The target is a TRAM domain-containing protein from Natrialba, possibly a single domain of it: MTAIRDELAIAVGVGDRFCVEVAQCEGTLVATHPREGSPLDIAVVEGIDQLEGVPATPVEVEIEPRIVEDYVVGRLVAVDCSTPDLP

The starting binder is a 118-residue nanobody: QVQLQESGGGLVQAGGSLRLSCAASGTSYIFAASGWYRQAPGKERELVAGILLRGGTNYADSVKSRFTISRDNAKNTVYLQMNSLKPEDTAVYYCAAAGGRINFREYWGQGTQVTVSS

Numbering runs sequentially along each chain, not by an antibody scheme, and residues belong to the binder unless marked as the target's. All structures and outcomes here come from computation, not from experiment.

The site combines a helical stretch of the target, bearing I4, R5, E7 and L8, with its loop from G37 to D41 and its strand and loop from P65 to D70. Framework Y37, CDR1 A33 and CDR3 A96, A98 and E106 meet the helix. A32 in CDR1 and L53 and R54 in CDR2 reach target P39. In CDR3, F104 lies between helix and strand, while R101 pairs with target E69. Each step mutates the incumbent, the best design so far.

## Step 1: Y29S and E106T

Y29S in CDR1 and E106T in CDR3 leave the prediction about level, and neither is kept. Y29 hydrogen-bonds to the backbone of target E69, and E106 to that of target R5. The shorter replacements only graze the target, which suggests that these bonds contribute little at this stage.

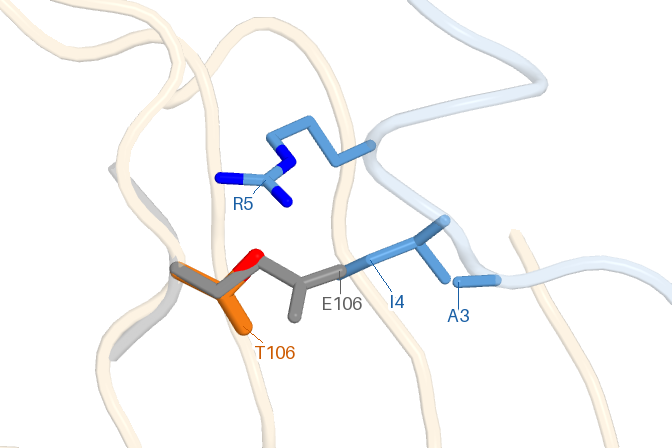
E106T beside target A3, I4 and R5, with the old side chain gray, the new one orange and target residues blue. The close-ups each come from a single predicted structure, whose polar contacts are dashed; the discussion ignores those that don't recur across predictions.

## Step 2: L53F and G99A

With L53F in CDR2 and G99A in CDR3, the design scores far below the incumbent and is dropped. L53 rests against target P39, and G99 skims target L8 and I67. The mutant cannot be placed reliably, so contacts cannot tell us whether the larger ring or the loss of a flexible glycine is responsible.

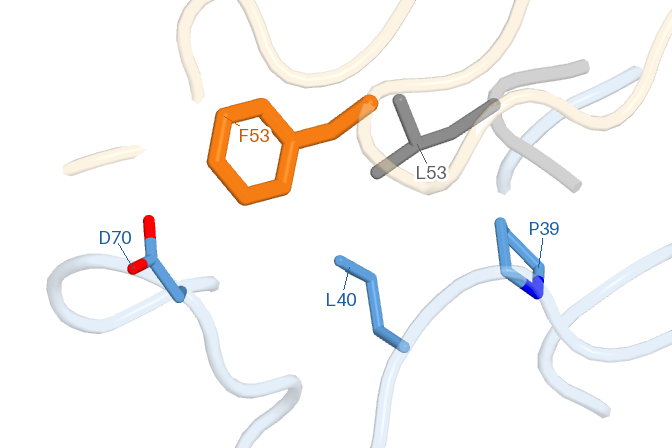
L53F with target P39, L40 and D70.

## Step 3: L52N and A98M

L52N in CDR2 and A98M in CDR3 are predicted to weaken binding greatly, so the starting design stays. L52 lightly brushes the target's helix and P39 loop, while A98 sits against target I4 and R5. Methionine may be too long for that space, but the mutant's binding position is uncertain and either mutation could be at fault.

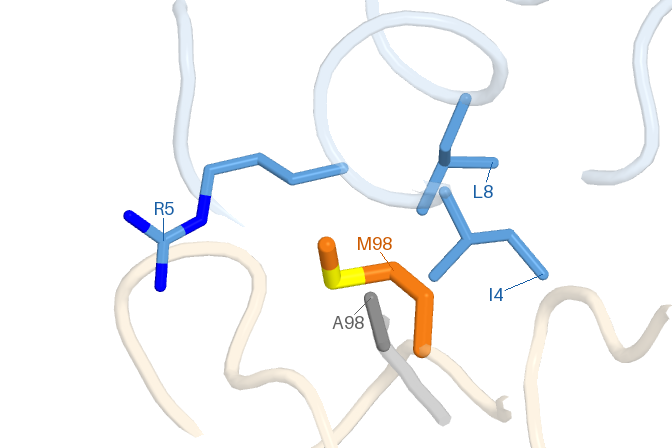
A98M with target I4, R5 and L8.

## Step 4: A33V and L53I

A33V in CDR1 and L53I in CDR2 come out behind in the prediction and are discarded. V33 adds target I4 to the existing contact with target L8, and I53 still meets target P39. Although L52 and R54 gain packing, Y29 and R101 lose hydrogen bonds to the backbone of target E69. Those losses may outweigh the gains.

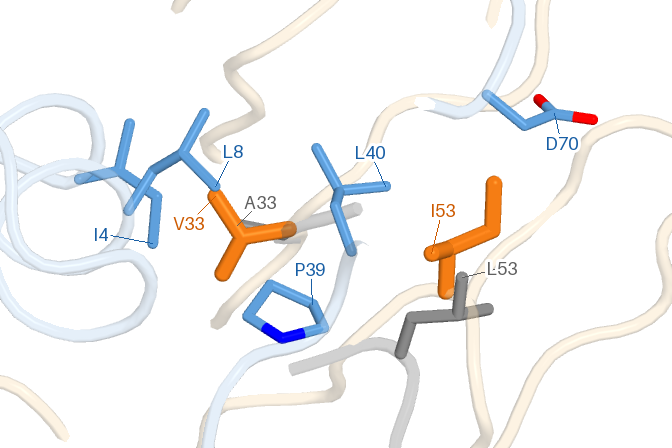
A33V and L53I with target I4, L8, P39, L40 and D70.

## Step 5: G56I and I102Y

With G56I in CDR2 and I102Y in CDR3, the modelled interface improves, and both enter the incumbent. G56 has no stable partner, whereas I56 reaches target G37. Position 102 trades a glancing contact with target I67 for packing and a hydrogen bond with target E69. Elsewhere, Y37 and R45 gain target M1 and L52 gains target P39, while Y29 loses its hydrogen bond. Broader coverage plausibly helps, though neither mutation can be credited alone.

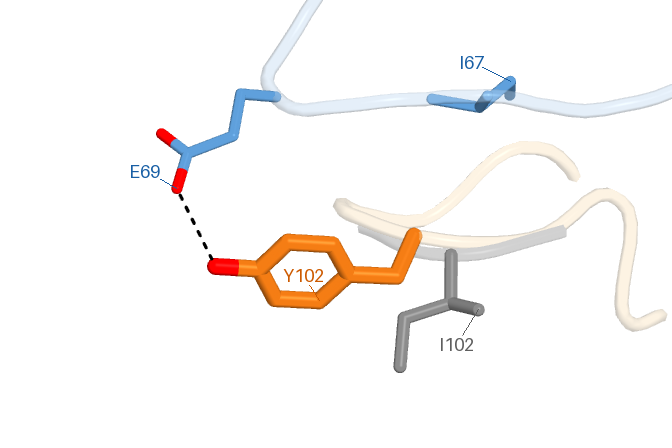
I102Y with target I67 and E69.

## Step 6: F104N

Predicted affinity is lower with F104N in CDR3, so phenylalanine stays. Its ring contacts target R5, L8, A9, V14, P65, R66, I67 and V72. Asparagine retains only target R5 and I67, adding a backbone hydrogen bond to the former. A small polar side chain probably fills this largely hydrophobic pocket poorly.

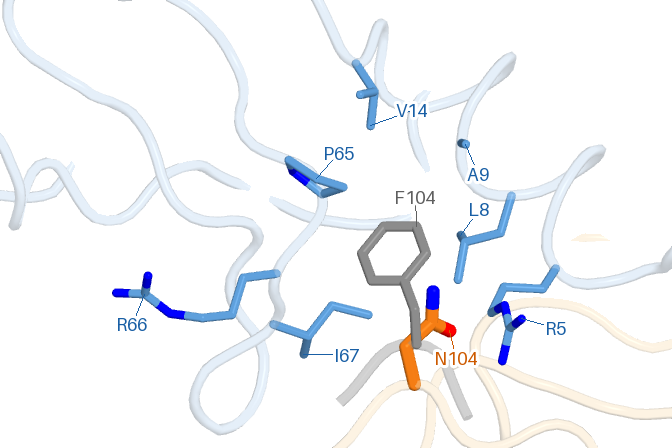
F104N among target R5, L8, A9, V14, P65, R66 and I67.

## Step 7: S34M and Y102D

S34M in CDR1 and Y102D in CDR3 score about even with the incumbent, which stands. Serine and methionine alike make only faint contact with target I4. D102 gives up the tyrosine's interactions with target E69, hinting that they are dispensable, although M34 or a new bond from E106 to the backbone of target I4 could compensate.

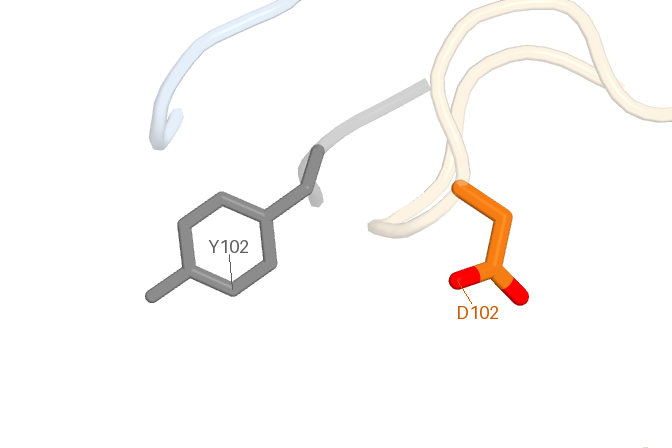
Y102D, with the old binder laid onto the new pose and no target residue close enough to draw.

## Step 8: L53W and G100I

When L53W in CDR2 joins G100I in CDR3, the modelled interface deteriorates sharply, and both are rejected. In the incumbent, L53 meets target P39 and G100 just reaches target I67. Both replacements add considerable bulk and could distort their loops, but there is no dependable mutant complex to check this against.

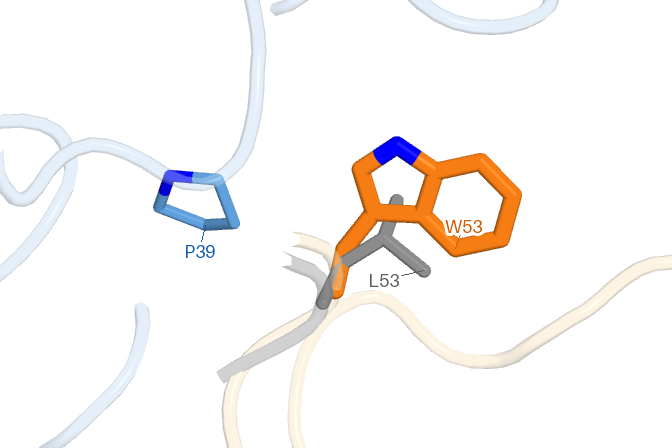
L53W with target P39.

## Step 9: L53V and A98G

L53V in CDR2 and A98G in CDR3 fall far behind in the prediction, leaving the incumbent in place. Both shrink side chains that touch the target, at its P39 and at its I4 and R5 respectively. Lost packing is a reasonable guess, though the mutant's placement is again too uncertain to interpret.

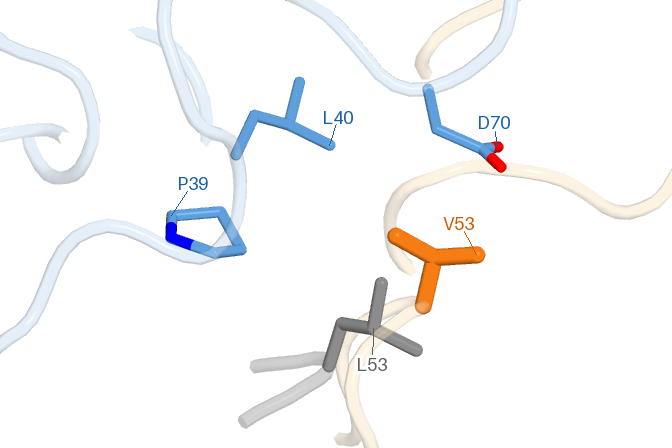
L53V with target P39, L40 and D70.

## Step 10: S34G and F104Y

S34G in CDR1 and F104Y in CDR3 give much lower predicted affinity and are not retained. Position 34 stays marginal to target I4. Y104 keeps most of the pocket but loses target V14 and V72, while A32 loses target P39 and L52 loses target A11. The hydroxyl may be costly to bury, or glycine may loosen the support for CDR1.

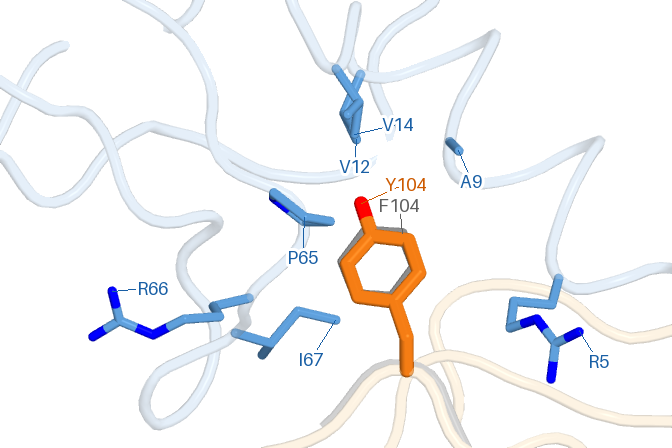
F104Y among target R5, A9, V12, V14, P65, R66 and I67.

## Step 11: A33K

A33K in CDR1 scores below the incumbent and is set aside. Lysine preserves alanine's contacts with target I4 and L8 and adds a salt bridge to target E7, but L53 comes away from target P39. That loss, or the cost of placing a charge beside hydrophobic residues, may exceed what the salt bridge returns.

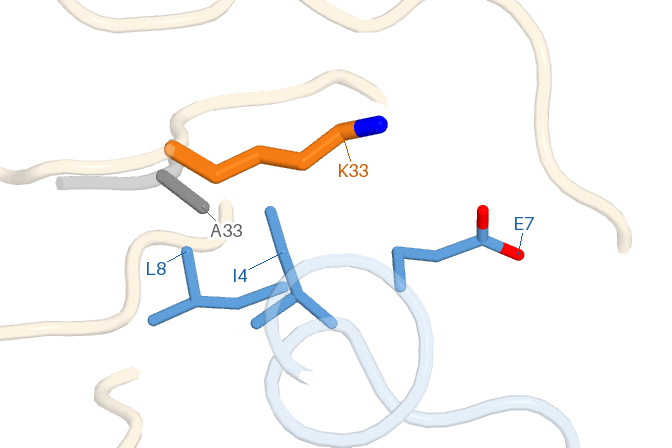
A33K with target I4, E7 and L8.

## Step 12: A33I and N103T

Together, A33I in CDR1 and N103T in CDR3 are predicted to strengthen binding, and both are carried forward. I33 reaches target I4, E7 and L8, as lysine does, but without a charge. T103, like asparagine, only skims target I67. A98 gains target L8 and Y102 gains target V68, while the framework contacts with target M1 disappear. Nonpolar filling at 33 may help, but it is not isolated here, and valine accompanies a loss when paired with L53I.

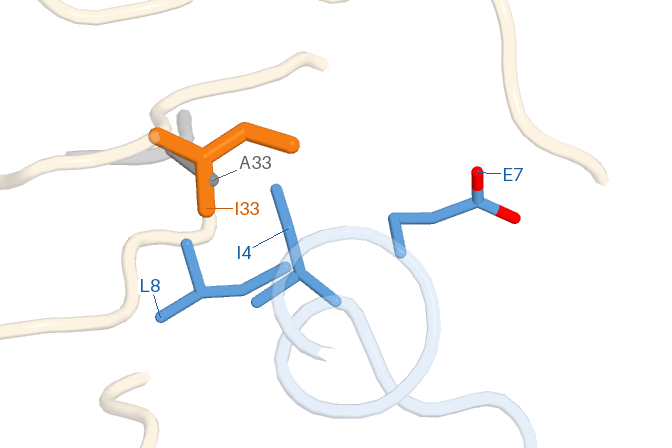
A33I with target I4, E7 and L8.

## Step 13: A32Q

With A32Q in CDR1 the modelled interface deteriorates, so alanine remains. Both residues contact target L8, P39 and L40. R101 gains bonds to target D70, while A98 loses target L8. These shifts do not clearly explain the result; a polar amide may simply suit this nonpolar patch less well than a methyl group.

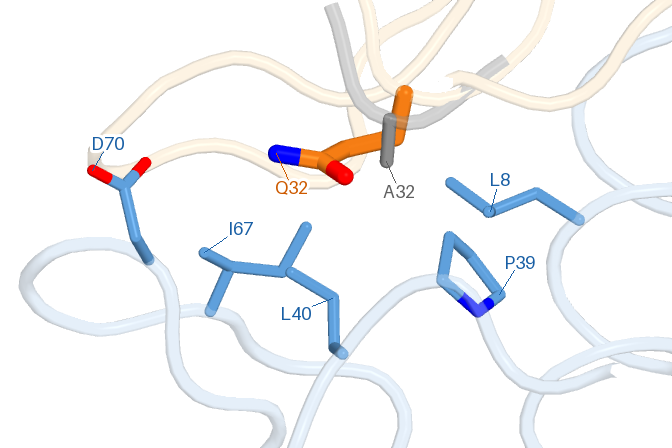
A32Q with target L8, P39, L40, I67 and D70.

## Step 14: S34V and F104L

S34V in CDR1 with F104L in CDR3 scores far below the incumbent, and neither is adopted. Position 34 again hardly engages target I4. Leucine loses target A9, V12 and R66 and the backbone hydrogen bond to target R5, and Y37, A98 and E106 each lose an interaction. Hydrophobicity without the ring's size and shape may be insufficient, although V34 could share the blame.

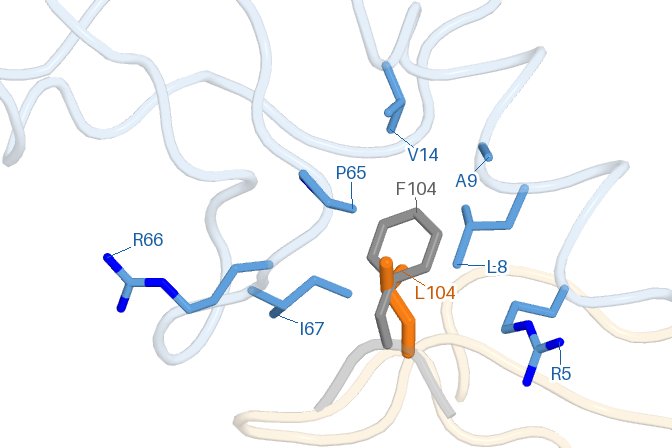
F104L among target R5, L8, A9, V14, P65, R66 and I67.

## Step 15: Y102G

Y102G in CDR3 comes out ahead in the prediction and becomes the incumbent. The tyrosine's contacts with target V68 and E69 vanish, and G102 takes over from R101 a backbone-to-backbone hydrogen bond with target E69. R101 now forms a salt bridge with target D70. Glycine permits backbone angles that other residues disfavor, so it probably lets the loop settle more comfortably. This also fits the tolerance for losing tyrosine in step 7.

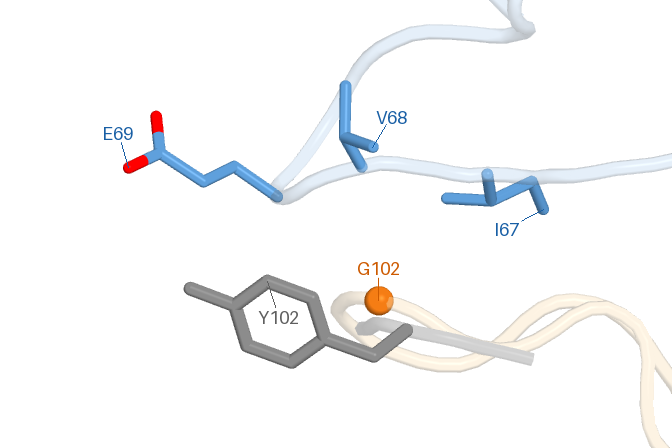
Y102G with target I67, V68 and E69.

## Step 16: R101N

R101N in CDR3 makes predicted affinity much lower, and arginine is kept. R101 lies against target E69 and pairs with target D70, whereas asparagine finds no lasting partner. G102 loses its bond to target E69, and Y29 loses its hold on target D70. The long, positive side chain appears to anchor a network along this acidic loop.

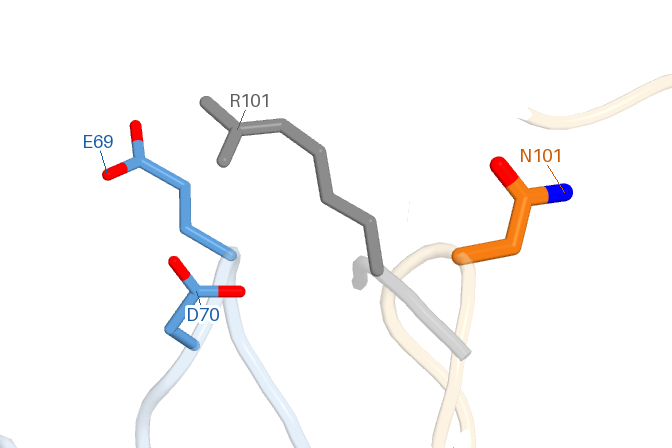
R101N with target E69 and D70.

## The final design and what the target wants

The best design comes from step 15. It carries A33I, G56I, I102G and N103T, scores far above the start, and has a confidently predicted interface.

Its sequence is: QVQLQESGGGLVQAGGSLRLSCAASGTSYIFAISGWYRQAPGKERELVAGILLRGITNYADSVKSRFTISRDNAKNTVYLQMNSLKPEDTAVYYCAAAGGRGTFREYWGQGTQVTVSS

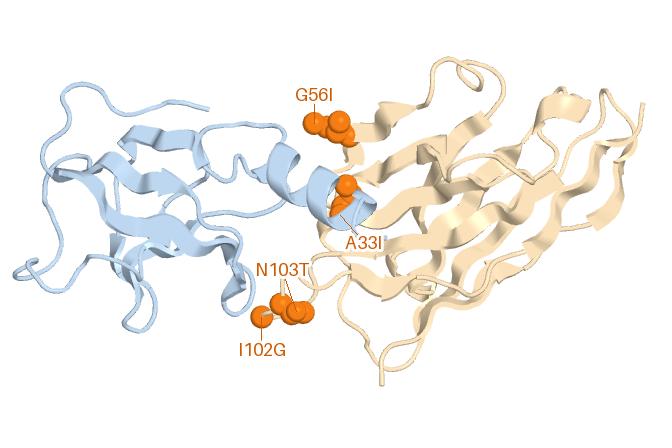
The final complex, with the target pale blue, the binder pale orange and side chains that differ from the start as orange spheres.

The predictions favor a hydrophobic center with charged partners at its edges. Single mutations give the clearest evidence: phenylalanine at 104 between the target's helix and strand, small nonpolar alanine at 32, and arginine at 101 followed by glycine at 102 against target E69 and D70.

The favored design also covers target I4 with Y37, A96, A98 and I33, and lines the target's G37 and P39 with aliphatic L52, L53 and I56, while R54 pairs with target D41. Support for these choices comes only from paired mutations or modelled contacts.

The predictions argue against polar replacements at 32 and 104, lysine at 33, and removing the arginine at 101. Leucine or tyrosine at 104, glycine or valine at 34, and mutations at 52, 53 and 98 to 100 also warrant caution, though each is seen only in a losing pair. On this target, an extra contact does not guarantee a better prediction, and a loop can fit better with a side chain removed.